# Mutations at an antibody interface with a MoaD/ThiS family protein

The target is a bacterial MoaD/ThiS family protein: MHVEFLGIPRERAGIAEVEIDAPTLGDALGILAARFPALRELITAGGLHPAVAANLNGDAFVSDPETRLRADDRLILLSADAGG

The starting antibody Fv, numbered sequentially along each chain, is: VH: QVQLVQSGAEVKKPGASVKVSCKAFGYTFTRDVVHWVRQAPGQGLEWVGWIYPRINFARYAQKFQGRVTMTRDTSISTAYMELSRLRSDDTAVYYCARLGPYGSDDKDNYWGQGTMVTVSS VL: DIQMTQSPSSVSASVGDRVTIACQASQSVDIYLNWYQQRPGKAPQLLIYKASNLYSGVPSRFSGSGSGTDFTLTINSLQPEDFATYYCQQSFKIPVTFGGGTKLEIK

Here is the predicted structure of the unmutated complex.
């Protein structure tokens, strides 16, 4: 599957995009945190820091680690408002 | 070659709105954030917000919440910033920009030429 | 919000001098600090990204250092074209914030 970084996640990853193989969102986040140490404060296998959002295919925001991923999916990690 | 081309200068009265355009050339418009930054005459740089063109999702500095709207039209690779309820201290040059690089790709830092918005009675 | 404080606000120097400009963040921004040069009537141009990396096409007389809250831009052997205003900018958190600027004047 394809992962795209935008905003702060892109700054931390140091690269625009990568390809990974992961069956769920939690698996993808765990792989990404392991490959990009600067993301560890923002993502874990258990979820996303409030400063980060995840979007699938430009269609829907997702946060459940059990969300299933397909080989042709595009996961977009981007900056979110930290909230009040 | 990467280029950001902005709409021309605007003169507005207090209380009006302005919409500035920023057309992208030389890269895939939906693959990077577009920032908006302004600079009042003789003053420093102030971040207004950003838009994520792939998903039409924007974030704004708190100072501009409720007065700014950032949109885009991906079919013409163009970002827009609209600022409403203008006042004299909104007089500034408004820039659209890509504020990379984030890694070794040196094509990620580009600024539009700026758009002067003058708010006067 | 992370406030960025630049010092000095202006400096006068001669061609050939070494100039240093300081930038202090109100909280840690790790290495996520950029430096820009702005000539009058022009858009800012990136010099340094991630505290110490020289952007493509920028002369090697420019260098950056620091991490956390304290950062320095150094210009070695000042040239006439370096007459400009310099800004630091953090990208660690939103909102993105800039320093107040340092105006470099050539004697």
């Amino acid at each position: 599957m394809h992962v795209e970084f935008l905003g702060i996640p892109r700054e931390r990853a140091g690269i625009a995009e990568v390809e990974i193989d992961a069956p769920t969102l939690g698996d993808a986040l765990g792989i990404l945190a392991a490959r990009f140490p600067a993301l560890r404060e923002l993502i874990t296998a258990g979820g996303l820091h409030p400063a980060v959002a995840a979007n699938l295919n430009g269609d829907a925001f997702v946060s459940d680690p059990e969300t299933r991923l397909r080989a042709d999916d595009r996961l977009i990690l981007l900056s979110a408002d930290a909230g009040g | 070659q990467v280029q950001l081309v902005q709409s021309g200068a605007e003169v507005k009265k207090p209380g009006a709105s302005v919409k500035v355009s920023c057309k992208a050339f030389g890269y895939t418009f939906t693959r990077d954030v577009v920032h908006w930054v302004r600079q009042a005459p003789g003053q420093g740089l102030e971040w207004v917000g950003w838009i994520y063109p792939r998903i039409n999702f924007a974030r704004y500095a708190q100072k501009f919440q409720g007065r700014v709207t950032m949109t885009r039209d991906t079919s013409i690779s163009t970002a827009y910033m609209e600022l409403s309820r203008l006042r004299s201290d909104d007089t500034a040059v408004y820039y659209c920009a890509r504020l990379g690089p984030y890694g070794s790709d040196d094509k990620d830092n580009y600024w539009g030429q700026g758009t002067m918005v003058t708010v006067s009675s | 919000d992370i406030q960025m404080t630049q010092s000095p606000s202006s400096v006068s120097a001669s061609v050939g001098d070494r100039v240093t400009i300081a930038c202090q963040a109100s909280q840690s921004v790790d290495i996520y600090l950029n430096w820009y040069q702005q000539r009058p009537g022009k858009a800012p141009q990136l010099l340094i990204y991630k505290a110490s990396n020289l952007y493509s096409g920028v002369p090697s007389r420019f260098s950056g250092s620091g991490s956390g809250t304290d950062f320095t831009l150094t210009i070695n052997s000042l040239q006439p074209e370096d007459f400009a205003t310099y800004y630091c900018q953090q990208s660690f958190k939103i909102p993105v914030t800039f320093g107040g600027g340092t105006k470099l004047e050539i004697k």

All structures and binding outcomes here are computed predictions, untested by experiment.

## Heavy CDR2 and light CDR3

The first design pairs heavy F57M with light P95A. Heavy F57 rests against target F61 and L78, while light P95 has no stable contact. The variant is predicted to bind better and becomes the incumbent, the base for further mutations. Heavy M57 only grazes target N55, F61 and L78, as light A95 does target D81 and A82. The binder shifts, however: heavy Y52 gains a hydrogen bond to target E4 and heavy I55 meets target I76, while heavy W50 leaves target G7 and S79. This repositioning may explain the gain.

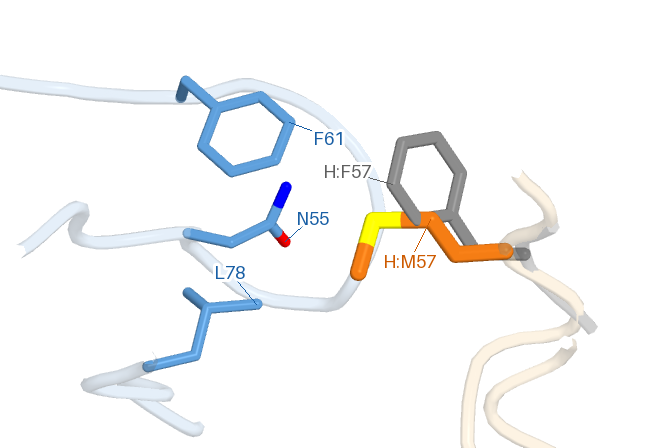
Heavy F57M near target N55, F61 and L78 (blue), with the old side chain gray, the new one orange and the old binder laid onto the new pose. In every panel, a dashed line is a polar contact in that particular model; the description keeps to bonds found in a majority of the models.

Heavy W50V and light S91Q replace residues that brush target D81 and I8, respectively. With them, the modelled binder holds the target less firmly, and the incumbent stays. Neither new residue keeps a steady contact, and light I94 loses its packing against target L78. Removing the large indole may loosen this region, although the two effects are not separated.

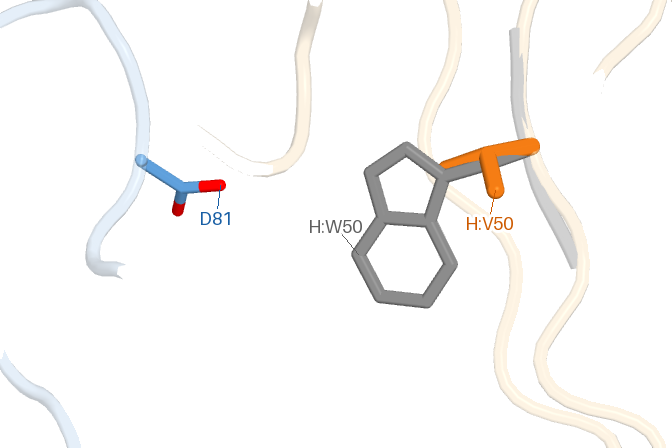
Heavy W50V beside target D81.

## The heavy chain against the target's strands

The next design combines heavy V33A, R54Y and I55V with the reversion light A95P. Heavy V33 lies against target L6, heavy R54 forms a salt bridge with target E4 beside target R74, and heavy I55 covers target G58 and I76. Light A95 skims target D81 and A82. In this model, the mutations appear to leave the binder far worse at binding. No reliable pose emerges, so the loss of the charge pair is only one candidate cause.

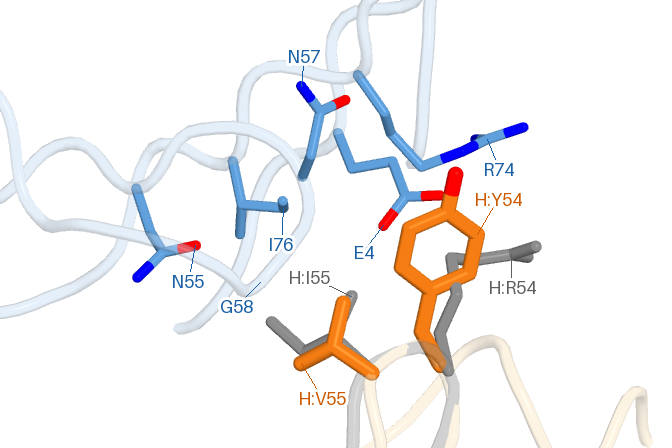
Heavy R54Y and I55V, laid onto the earlier pose, with target E4, N55, N57, G58, R74 and I76.

Heavy Y52I, together with heavy I55V, replaces the tyrosine that hydrogen-bonds to target E4 and leans on target L6. This variant is predicted to bind far worse and cannot be placed with any certainty. Isoleucine offers neither the hydroxyl nor the flat ring, which plausibly matters more than trimming the neighbour of target G58 and I76.

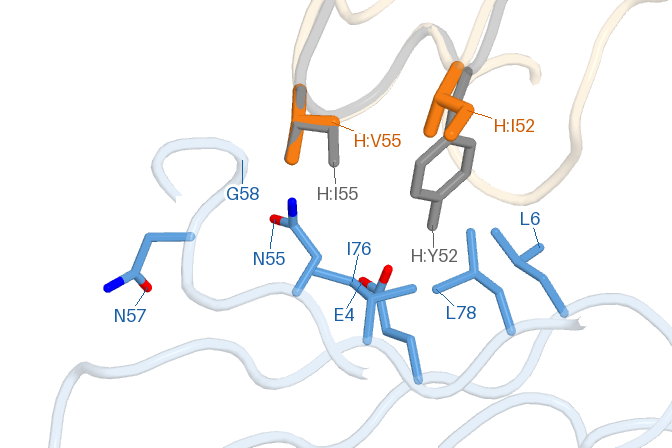
Heavy I55V and Y52I, laid onto the earlier pose, with target E4, L6, N55, N57, G58, I76 and L78.

## The target's helix and adjoining strand

Heavy K107W changes a residue without a steady partner, and light D30Y changes one that forms a salt bridge with target R12. With both, the binder is expected to hold the target less firmly. Heavy W107 merely grazes target E11, and light Y30 target H49, while light Y32 loses its hydrogen bond to target E11. New packing elsewhere apparently does not repay the lost polar contacts.

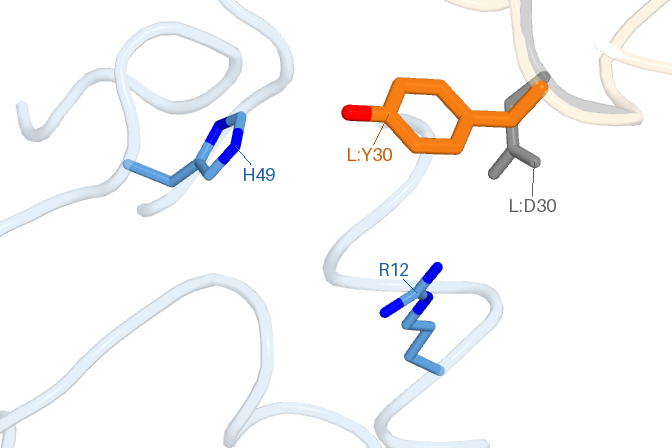
Light D30Y with target R12 and H49.

Heavy V33W and W50M alter a close contact with target L6 and a marginal one with target D81, respectively. In the model, they leave the binder much worse at binding, with no dependable pose. Tryptophan may be too large for the valine's space, though the loss of heavy W50 could also contribute.

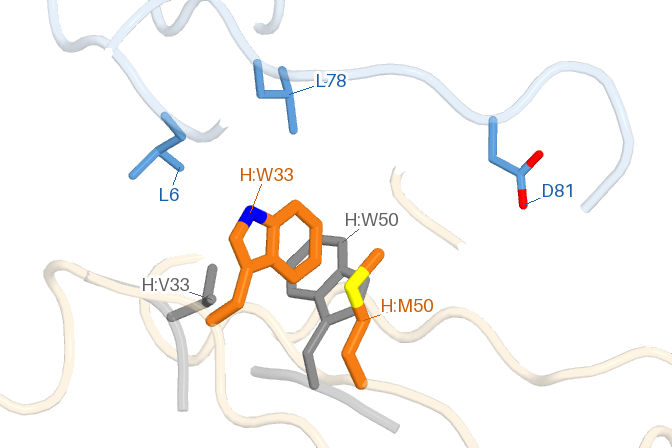
Heavy V33W and W50M with target L6, L78 and D81.

Heavy Y52I, at the contact with target E4 and L6, is now paired with heavy D105S, at a position lacking stable contacts. The variant is predicted to bind far worse, and its placement is unresolved. The same result with two different partners points toward the loss of the tyrosine.

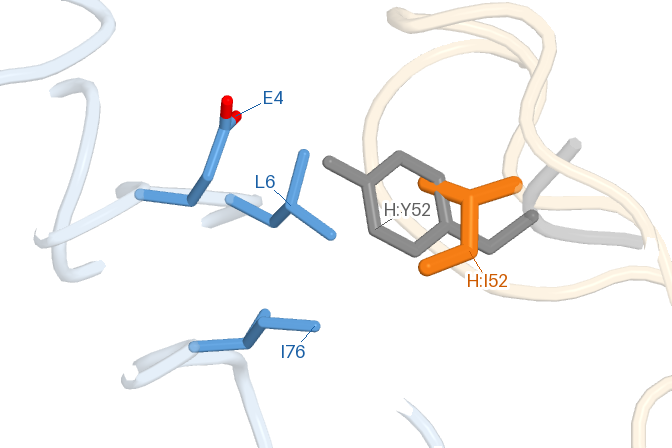
Heavy Y52I with target E4, L6 and I76.

Heavy R54W replaces the salt-bridge partner of target E4, and heavy G103N a glycine that skims target R10 and E11. With these, the modelled binder holds the target far less firmly and finds no clear pose. The missing positive charge is again a suspect, but asparagine could also disturb a loop that relies on glycine's flexibility.

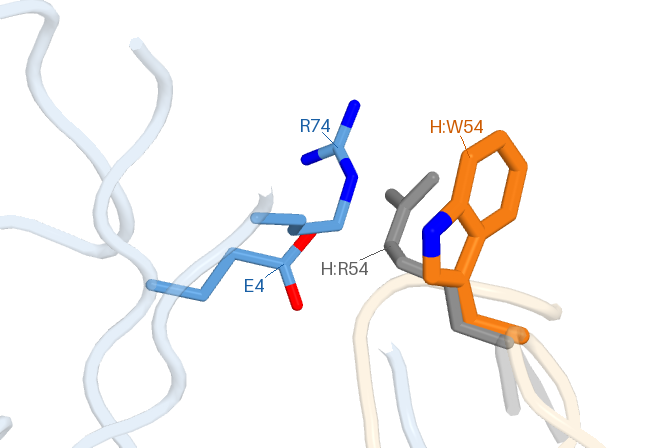
Heavy R54W, laid onto the earlier pose, with target E4 and R74.

Another design combines heavy Y52F and D108E with light D30G and Y32F. Heavy Y52 bonds to target E4, light D30 pairs with target R12, and heavy D108 has no steady contact. Light Y32 lies against target I8 and hydrogen-bonds to target E11 and R12. In this model, the set appears to leave binding far worse. No trustworthy pose results although both rings remain, suggesting that the deleted hydroxyls or charge matter.

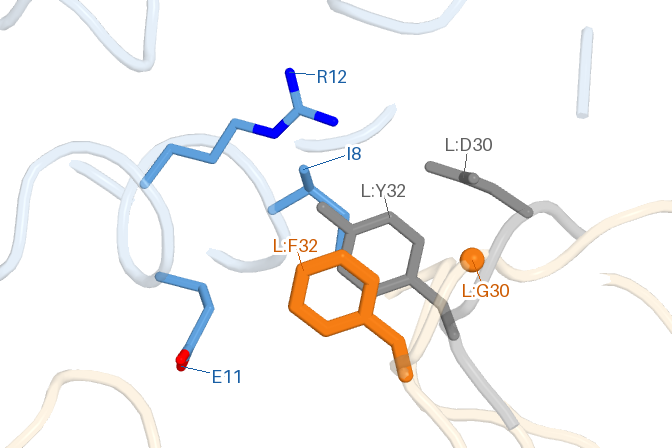
Light Y32F and D30G with target I8, E11 and R12.

Heavy Y102R replaces a ring lying across target G7, R10 and E11, while light S91W enlarges a residue just touching target I8. The variant is predicted to bind much worse, without a credible pose. Repulsion from target R10 and crowding by the tryptophan are both possible causes.

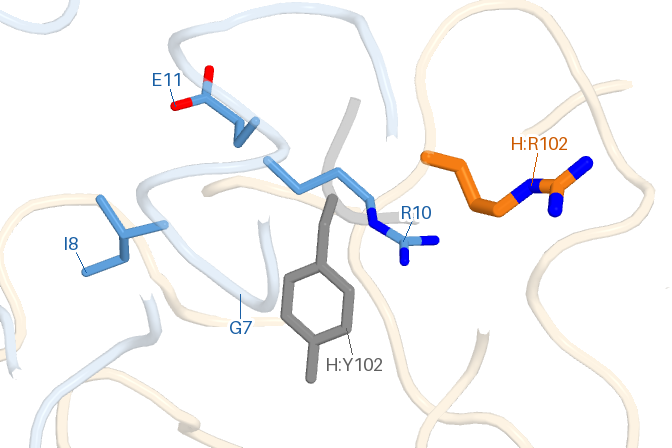
Heavy Y102R, laid onto the earlier pose, with target G7, I8, R10 and E11.

Heavy Y52P and light D30N change the partners of target E4 and L6 and of target R12, respectively. With them, the binder is expected to hold the target far less firmly, so the first design remains the incumbent. The binding geometry is again undetermined. Proline removes the tyrosine's chemistry and may also distort the loop.

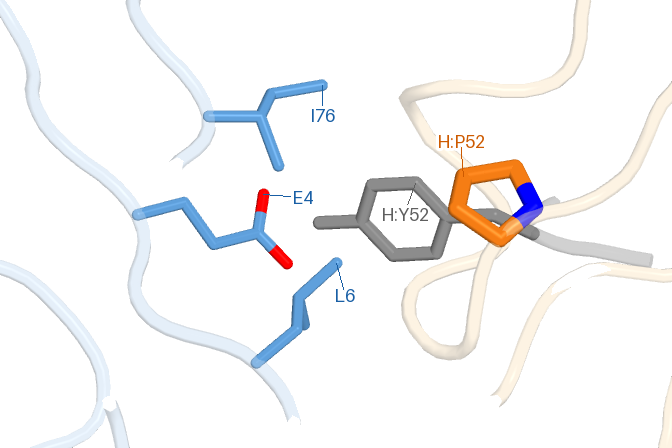
Heavy Y52P with target E4, L6 and I76.

## Around the target's C-terminal segment

Light S91Q and I94A replace a serine that brushes target I8 and an isoleucine seated against target L78 and S79. In this model, the pair appears to leave the binder better at binding, and both mutations join the incumbent. Light Q91 only grazes target I8 and S79, whereas light A94 meets target S79 and D81 and forms a backbone-to-backbone hydrogen bond with target A80. The smaller side chain probably lets the main chains approach, although it is not tested alone.

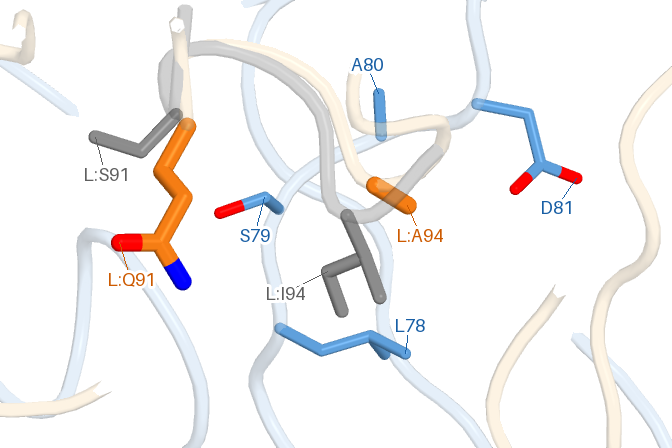
Light I94A and S91Q with target L78, S79, A80 and D81.

Heavy R59Y replaces an arginine that contacts target F61 and forms a salt bridge with target D81. Its companion, light K93M, replaces a lysine skimming target S79 through A82. The variant is predicted to bind worse and is set aside. Heavy Y59 hydrogen-bonds to target D81, and light M93 lies against target D81 and A82. However, light A94 loses its packing on target D81, as does heavy Y102 on target R10. The new side chains may displace the target's tail.

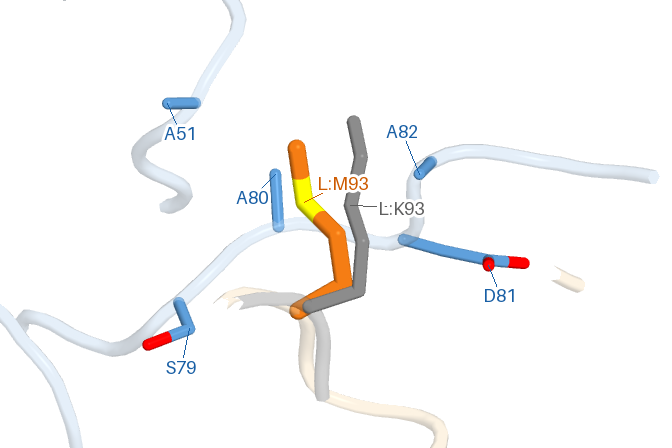
Light K93M with target A51, S79, A80, D81 and A82.

Heavy V33A and I55V shorten the residues against target L6 and against target G58 and I76. They come with light Q91F and F92L, at a faint and a close contact with target I8, respectively. With these, the modelled binder holds the target about as firmly, and the incumbent stays. Heavy V55 adds target N57, heavy A33 recedes from target L6, and both light positions keep their contacts. Heavy R54 gains a salt bridge with target E17 as light D30 loses its own with target R12, so gains and losses may cancel.

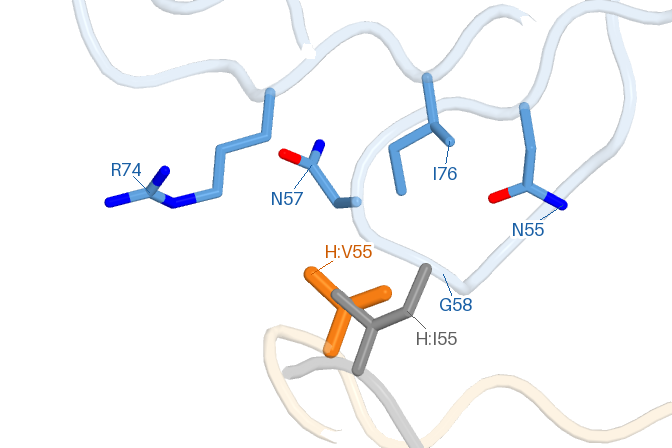
Heavy I55V with target N55, N57, G58, R74 and I76.

Heavy I55V and light F92L are then combined with heavy R59N and D108E. The old residues touch, in order, target G58 and I76, target I8, target F61 and D81, and nothing steadily. In this model, the mutations appear to leave the binder better at binding, and all are kept. Heavy N59 hydrogen-bonds to target D81, heavy V55 adds target N57, and light L92 brushes target I8 and S79. The same exchange of salt bridges occurs as in the preceding design, so it alone is unlikely to explain the gain. A compact partner for target D81 may help, but its effect is not isolated.

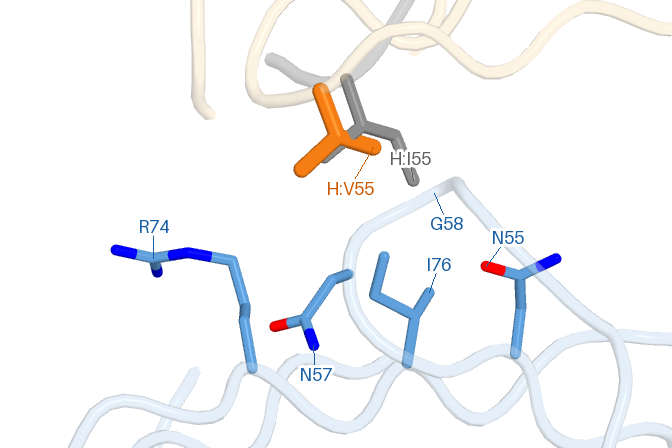
Heavy I55V among target N55, N57, G58, R74 and I76.

## The assembled interface

The best design is predicted to bind far better than the start. It carries heavy I55V, F57M, R59N and D108E, and light S91Q, F92L, I94A and P95A.

Its sequence is: VH: QVQLVQSGAEVKKPGASVKVSCKAFGYTFTRDVVHWVRQAPGQGLEWVGWIYPRVNMANYAQKFQGRVTMTRDTSISTAYMELSRLRSDDTAVYYCARLGPYGSDDKENYWGQGTMVTVSS VL: DIQMTQSPSSVSASVGDRVTIACQASQSVDIYLNWYQQRPGKAPQLLIYKASNLYSGVPSRFSGSGSGTDFTLTINSLQPEDFATYYCQQQLKAAVTFGGGTKLEIK

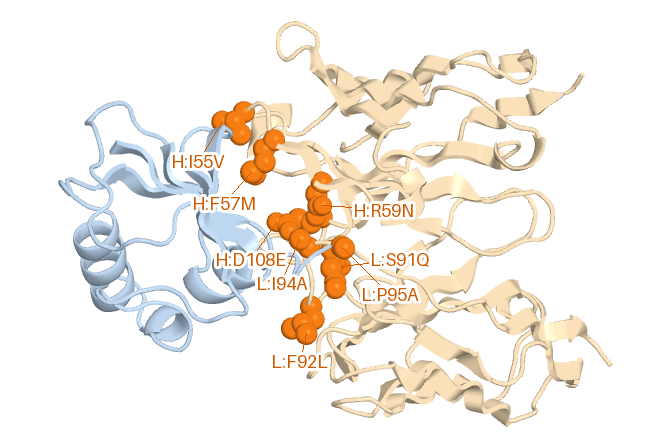
The final complex, with the target pale blue, the binder pale orange and side chains that differ from the start as orange spheres.

On the target's strands, the predictions favor tyrosine at heavy 52, serving target E4 and L6, and arginine at heavy 54, pairing with target E4 and E17. Modest hydrophobic side chains suit heavy 33, 55 and 57, alongside tryptophan at heavy 50. At the helix, they favor keeping the tyrosines at light 32 and heavy 102. The salt bridges from heavy D32 to target R10 and from light K50 to target E11 are also present, though never probed by mutation. Near target A80 and D81, they favor alanines at light 94 and 95, which bond through their backbones, and a small polar residue at heavy 59.

The predictions disfavor designs that replace heavy W50, Y52 or R54, put tryptophan at heavy 33 or light 91, or bring arginine to heavy 102. Because the mutations always come in groups, each of these preferences remains an inference.